User: What surface of the target does this binder cover? The target is the bacterial molybdenum cofactor biosynthesis protein MoaD, and the binder is a 92-residue minibinder.

Target: MSVIVRIPTALRKITADQDRVPADGASLSQCIASLETSYPGLKERLCDEAGEIRRFVNVYVNGEDVRFLQGLATPLNDGDEVSIVPAVAGGRTAWP

Starting binder: DFYEEYRRYRGVFEILREVLREVKRTGDPLILLFVLEPYSQEEMIRIARVYQRAGIGDEYLDIFFRFLEENPDLFRDRERFAREFLEYLRAQ

The predicted pose of the binder on its target:
């Protein structure tokens, strides 16, 4: 599966200033592994040592938060958009 | 209204505390950018003032906001700010 991944400013030095990069995978987990191969160091900023998505990182697949889907097991289709977003994005809207 | 600002930024304090714990645990300062990049310097200073007035007294947040107060111009380069903050944090 070929997907487009939106990269937040915090990670753009790793992706050579690209805000959108291609990745491959049948699942979010595989997509992150694909990103790590292309951009070493990216996985450790997205996931903790146990492999869980970090609490300060939100991941969306086609606008839906993967925490309300299948998490890292969330299936991906060709042309899906994966967005990596800081959990505090926009200050005024980050938390209730 | 201070109460309104506190309510607005309370979630930021919780997330920032978690990020600071991870920065210390891992030694990876770039994790801090997940909190620093969404805010302008002006907003971060405003958040710092709300934190100070709230009297929360969190160990990690106290260290962070003290560093910010001591190095206001460094925030212009958030990556450098984060790297120097990690060294500051380790010295505490």
């Amino acid at each position: 599966m070929s997907v487009i991944v939106r990269i937040p400013t915090a990670l753009r030095k790793i992706t050579a200033d690209q805000d959108r990069v291609p990745a491959d995978g049948a699942s979010l987990s595989q997509c992150i592994a694909s990103l790590e191969t292309s951009y070493p160091g990216l996985k450790e900023r997205l996931c903790d040592e146990a492999g869980e998505i970090r609490r300060f990182v939100n991941v969306y697949v086609n606008g839906e938060d993967v925490r309300f889907l299948q998490g890292l097991a969330t299936p991906l289709n060709d042309g899906d958009e994966v967005s990596i977003v800081p959990a505090v994005a926009g200050g005024r809207t980050a938390w209730p | 209204d201070f109460y309104e600002e506190y309510r607005r930024y309370r979630g930021v304090f919780e997330i920032l505390r978690e990020v600071l714990r991870e920065v210390k645990r891992t030694g990876d300062p770039l994790i801090l950018l997940f909190v620093l990049e969404p805010y302008s310097q002006e907003e971060m200073i405003r958040i710092a003032r709300v934190y100070q007035r709230a009297g929360i007294g969190d160990e990690y947040l106290d260290i962070f906001f003290r560093f910010l107060e001591e190095n206001p111009d460094l925030f212009r380069d958030r990556e450098r700010f984060a790297r120097e903050f990690l060294e500051y944090l380790r010295a505490q």

Model: It covers a hydrophobic patch formed by MoaD's Ala10, Leu11, Phe56, Val57 and Pro86, along with the tail around Val88 and a charged rim that includes Arg45, Arg54 and Arg55. The binder's first two helices supply most of the contacts. All structures and binding changes here are computed predictions, not laboratory measurements.

User: The binder's Arg7, in helix 1, only grazes MoaD's Pro96. Is Arg7Ile neutral for binding?

Model: Yes, it is predicted to be neutral. The binder shifts, and isoleucine finds no lasting contact, so the arginine probably contributes little. The starting design remains the running best.

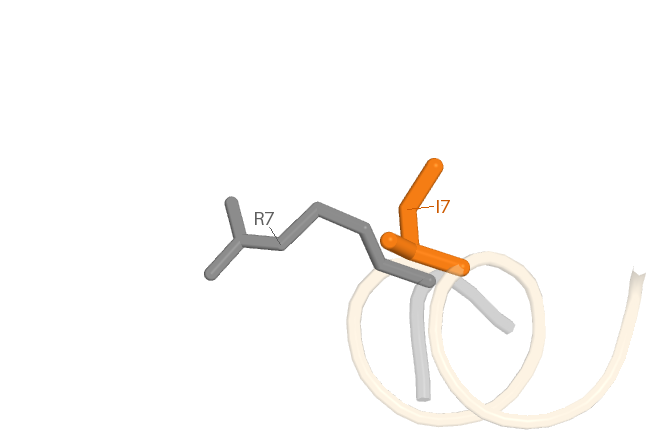
Arg7Ile, with no target residue near enough to draw; close-ups show the old side chain gray, the new one orange and target residues blue. In every panel, a dashed line is a polar contact in that particular model; the text goes by what most predictions agree on, which may be fewer bonds.

User: Glu18, in helix 1, lies against MoaD's Arg55 and forms a salt bridge with it. Is the Glu18Asp mutant better, worse or the same as the running best?

Model: Worse, by prediction, with no reliable binding pose. Aspartate keeps the charge but is one carbon shorter, so reach may matter.

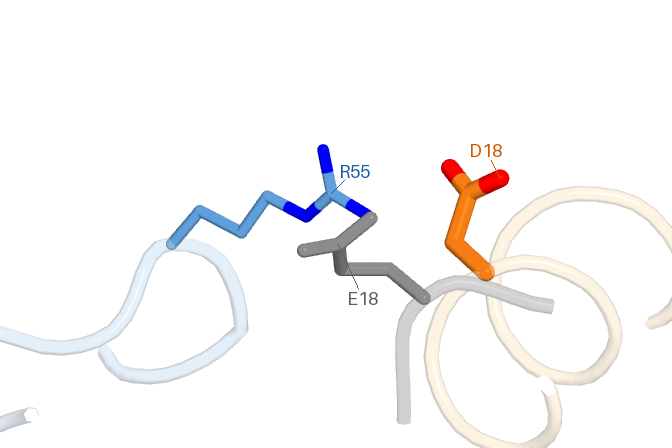
Glu18Asp with the target's Arg55.

User: Leu33, in helix 2, rests on MoaD's Ala10. With Leu33Val, would the complex be more or less stable?

Model: Less stable, the prediction says, and the binder's placement becomes uncertain. Valine branches close to the backbone, which may sit poorly in this helix.

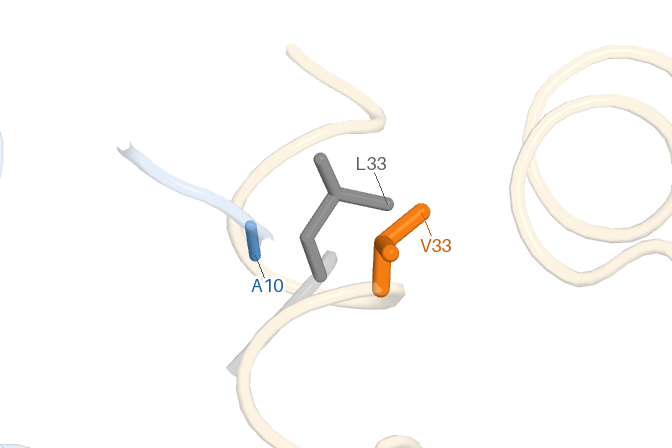
Leu33Val with the target's Ala10.

User: Ile15, in helix 1, touches MoaD's Val88 and Trp95. If we make Ile15Phe, do we lose affinity?

Model: Yes, predicted affinity falls. The ring meets MoaD's Phe56, Ala87, Val88 and Ala89, but the binder moves, and its Glu22 and Asp28 change salt-bridge partners. The extra bulk seems to displace the interface.

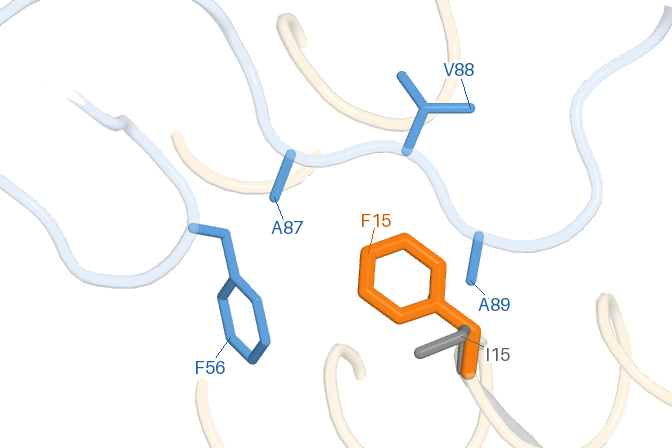
Ile15Phe with the target's Phe56, Ala87, Val88 and Ala89, the old binder overlaid on the new pose.

User: Phe34, in helix 2, sits against MoaD's Leu11, Phe56, Val57 and Pro86. How does Phe34Tyr alter the interaction?

Model: The predicted interaction is greatly diminished, and no dependable pose emerges. Tyrosine's hydroxyl probably crowds this hydrophobic patch, where it would be hard to satisfy with a hydrogen bond.

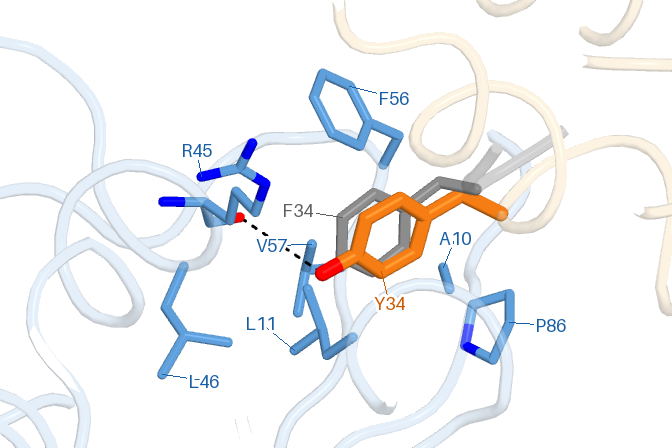
Phe34Tyr with target residues including Leu11, Phe56, Val57 and Pro86.

User: Ile31, also in helix 2, contacts MoaD's Phe56. Does Ile31Lys undermine what the running best does well?

Model: Yes, severely, according to the prediction, which cannot place the binder with confidence. A positive charge is probably unwelcome between MoaD's aromatic ring and its nearby arginines.

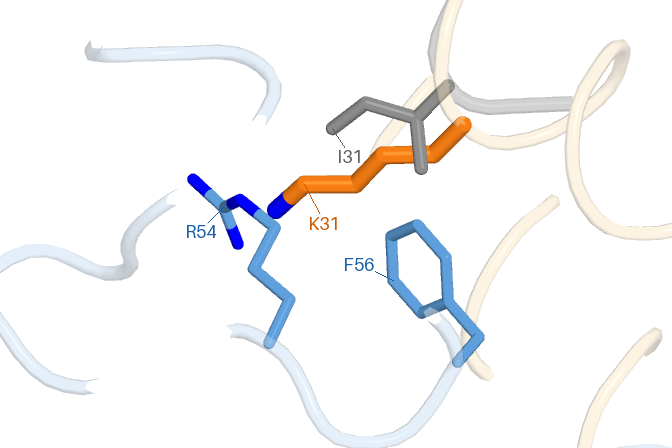
Ile31Lys with the target's Arg54 and Phe56.

User: Val12, in helix 1, just brushes MoaD's Trp95. Is Val12Ala a neutral change?

Model: No, it is predicted to be detrimental, leaving the pose uncertain. So light a contact hardly explains that, though valine's bulk may help seat the target's tail.

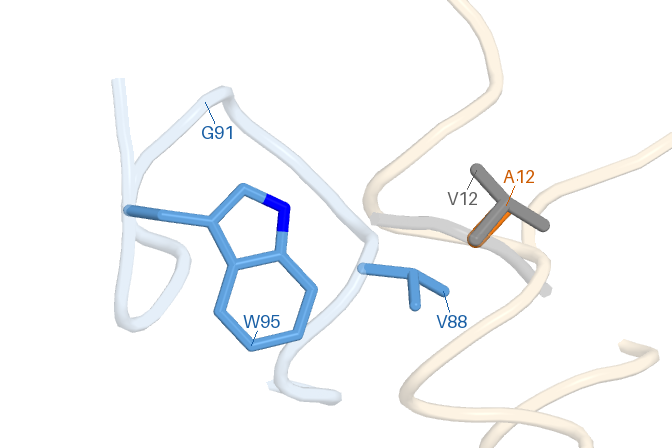
Val12Ala with the target's Val88, Gly91 and Trp95.

User: Tyr39, in the loop after helix 2, leans on MoaD's Val88. How does Tyr39Leu compare with the running best?

Model: It is predicted to bind better and becomes the running best. Leucine keeps Val88 and adds the target's Gly91, while the binder's Glu14 gains a salt bridge to Arg55. A smaller hydrophobic side chain may let the tail settle closer.

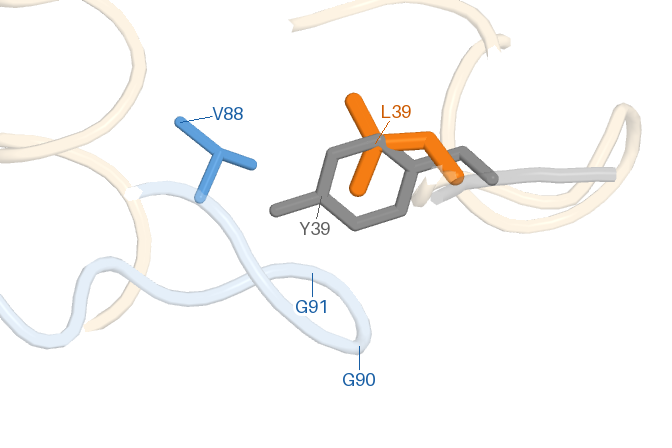
Tyr39Leu with the target's Val88, Gly90 and Gly91.

User: In this running best, Val12 touches MoaD's Arg92. Would Val12Ser make the complex more or less stable?

Model: Much less stable, as modelled. Serine only skims the target's Ala89, the binder shifts, and its Leu39 loses Val88. As with alanine, reduced hydrophobic bulk is a plausible cause.

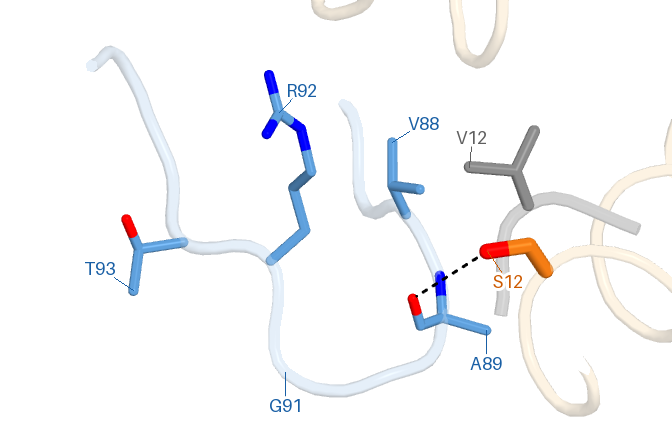
Val12Ser with target tail residues including Val88, Ala89 and Arg92.

User: Tyr3, early in helix 1, has no stable contact with MoaD. Does Tyr3Glu cost affinity?

Model: No, predicted affinity rises, and this mutant takes over as the running best, keeping Leu39. Glu3 makes no lasting contact either. Elsewhere, the binder's Val12 gains MoaD's Gly91, and its Arg25 trades Glu49 for Glu44. The effect looks indirect, and the contacts offer no clear explanation.

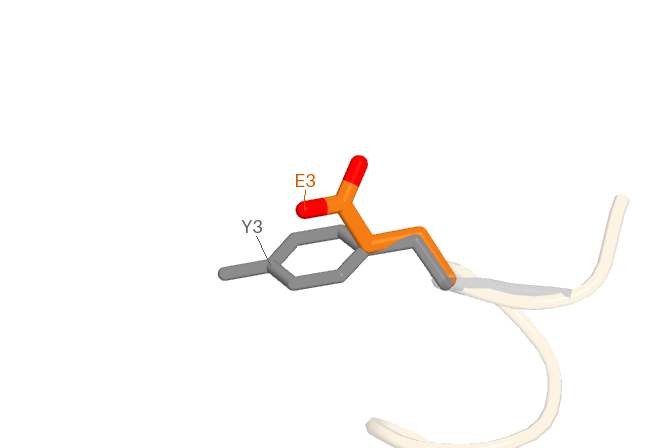
Tyr3Glu, the old binder overlaid on the new pose, with no target residue near enough to draw.

User: Phe34 now touches MoaD's Pro8, Ala10, Leu11, Phe56, Val57 and Pro86. What does Phe34Leu do to the interaction?

Model: It diminishes the predicted interaction. Leucine keeps most of those neighbors but loses Val57, and the binder shifts. Taken with tyrosine, this suggests a site that needs phenylalanine's size without an added hydroxyl.

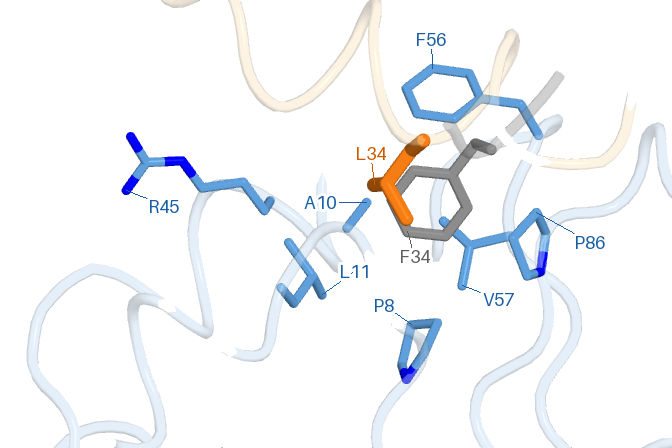
Phe34Leu with target residues including Leu11, Phe56, Val57 and Pro86.

User: Ile31 currently lies against MoaD's Arg45 and Phe56. Does Ile31Leu undermine the running best?

Model: No, it is predicted to build on it, and Leu31 joins Glu3 and Leu39 in the running best. Leucine keeps both contacts and reaches the target's Arg54, while the binder's Leu30 gains Arg45. Branching farther from the backbone may fit better against the aromatic ring and the arginines' hydrocarbon stems.

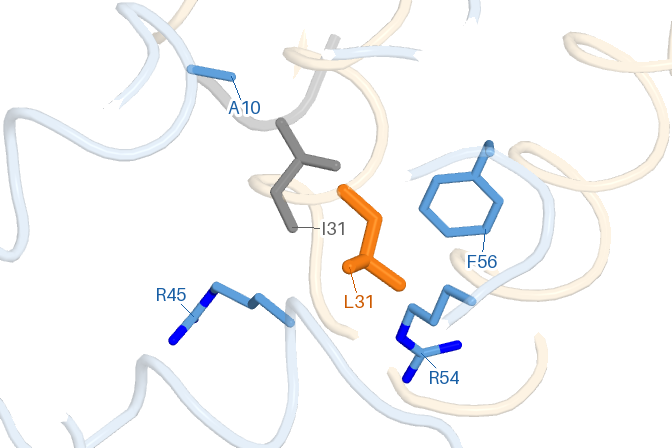
Ile31Leu with the target's Ala10, Arg45, Arg54 and Phe56.

User: Glu37, in helix 2, rests against MoaD's Thr9. Is Glu37Asn neutral?

Model: Yes, predicted binding is about the same, so Glu37 stays. Asparagine hydrogen-bonds to Thr9, apparently an even trade that suggests the charge is dispensable.

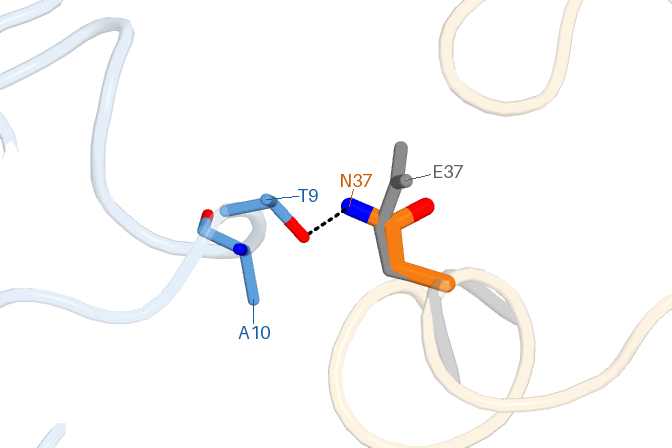
Glu37Asn with the target's Thr9 and Ala10.

User: Leu31 contacts MoaD's Arg45, Arg54 and Phe56. Is Leu31Lys better, worse or the same?

Model: Far worse, by prediction. Lysine still touches Arg45 and Phe56 and even forms a salt bridge with the target's Glu44, but its charge lies near Arg54. Repulsion and the cost of partly burying a charge probably outweigh the bridge, consistent with the earlier lysine here.

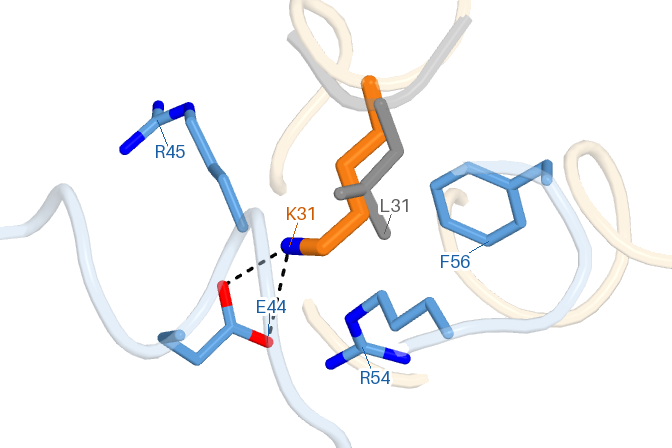
Leu31Lys with the target's Glu44, Arg45, Arg54 and Phe56.

User: Tyr9, in helix 1, touches MoaD's Gly91. Would the complex be more or less stable with Tyr9Ile?

Model: About equally stable in the prediction, so Tyr9 is retained. Isoleucine has no persistent target contact, which suggests that the tyrosine's contact adds little.

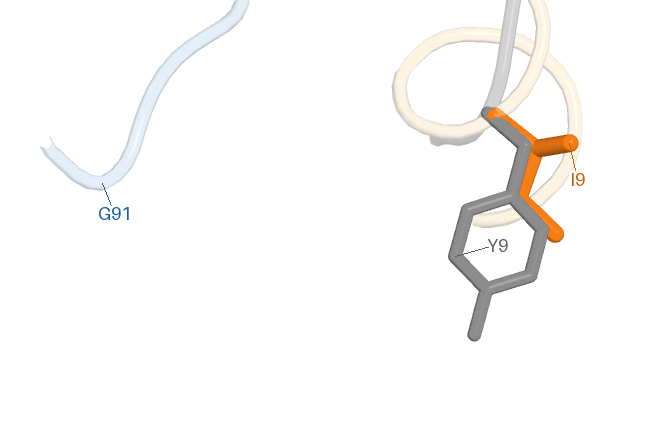
Tyr9Ile with the target's Gly91.

User: Leu39 sits on MoaD's Val88. If we make Leu39Glu, do we lose affinity?

Model: Yes, predicted affinity falls sharply. Glutamate loses hold of the target, and the binder's neighboring Glu37 and Pro38 lose Thr9 and Pro86, respectively. A carboxylate is probably a poor partner for valine, which both tyrosine and leucine can cover.

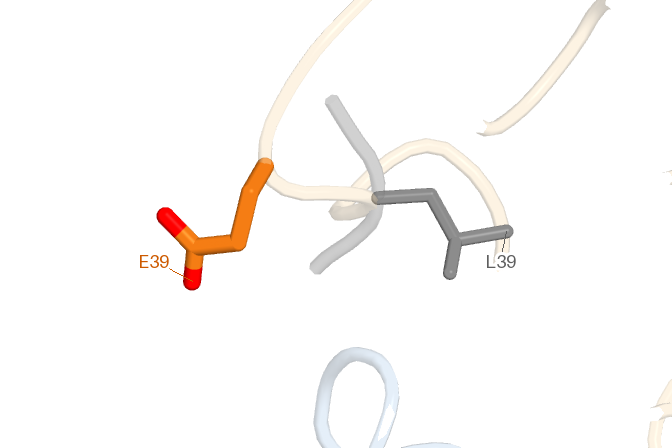
Leu39Glu, the old binder overlaid on the new pose, with no target residue near enough to draw.

User: Leu33 still rests on MoaD's Ala10. How does Leu33Gly alter the interaction?

Model: It leaves predicted binding essentially unaltered, and Leu33 stays. Glycine hardly reaches Ala10, so that contact seems optional. The earlier loss with valine may therefore reflect its branching, or the different design it went into.

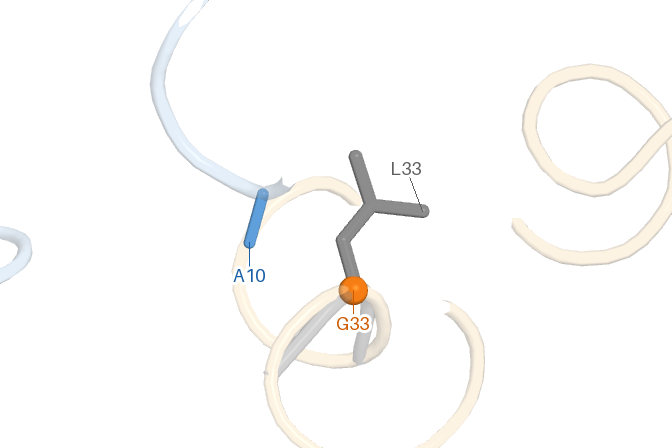
Leu33Gly with the target's Ala10.

User: Asp28, in the loop before helix 2, forms a salt bridge with MoaD's Arg45 and sits near its Glu44. Does Asp28Glu undermine the running best?

Model: Yes, it is predicted to. Glutamate keeps both the bridge and the like-charged neighbor, but the binder's Leu30 loses Arg45 and its Leu31 loses Arg54. The longer side chain may disturb packing at the start of the helix.

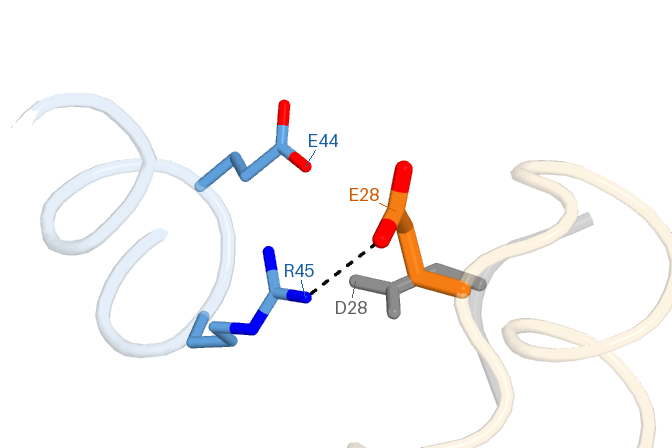
Asp28Glu with the target's Glu44 and Arg45.

User: Glu18 retains its salt bridge to MoaD's Arg55. Is Glu18Lys neutral?

Model: No, it is predicted to be detrimental. Lysine puts a positive charge beside Arg55, probably replacing attraction with repulsion. Together with aspartate, it suggests that both charge and length count.

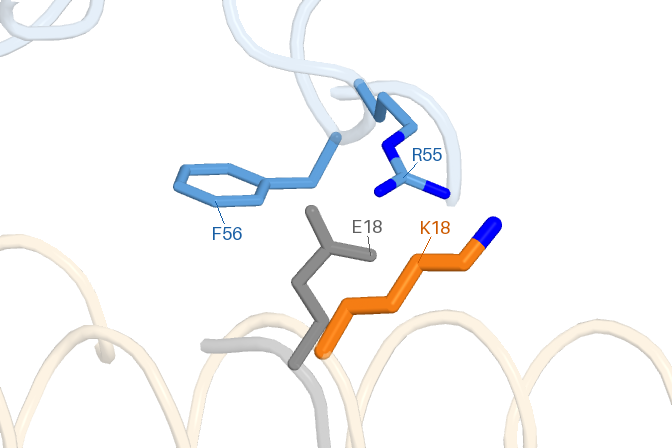
Glu18Lys with the target's Arg55 and Phe56.

User: Which design comes out best overall?

Model: The one carrying Tyr3Glu, Ile31Leu and Tyr39Leu. It is predicted to bind far better than the start, with a confidently modelled interface.

Final binder: DFEEEYRRYRGVFEILREVLREVKRTGDPLLLLFVLEPLSQEEMIRIARVYQRAGIGDEYLDIFFRFLEENPDLFRDRERFAREFLEYLRAQ

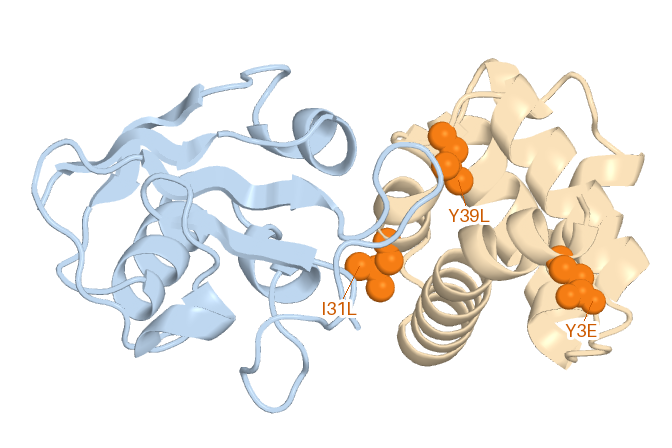
The final complex, with the target pale blue, the binder pale orange and the side chains that differ from the start as orange spheres.

User: So what does MoaD want from a binder?

Model: The predictions favor a closely fitted hydrophobic center. That means phenylalanine at binder position 34 against MoaD's Leu11, Phe56, Val57 and Pro86, and leucine at 31 against Arg45, Arg54 and Phe56. Along the target's tail, they favor moderately sized aliphatic side chains in the binder: Val12, Ile15 and Leu39.

At the rim, they favor acids of the appropriate length, with the binder's Glu18 facing Arg55 and its Asp28 facing Arg45. Binder positions 7, 9 and 37 each tolerate the substitution tried, while 33 accepts glycine in one design but not valine in another. Glu3 is favored for reasons that remain unclear.

The changes to avoid, by these predictions, are lysine at 18 or 31, glutamate at 39, tyrosine or leucine at 34, phenylalanine at 15, a smaller side chain at 12, and exchanging aspartate and glutamate at 18 or 28.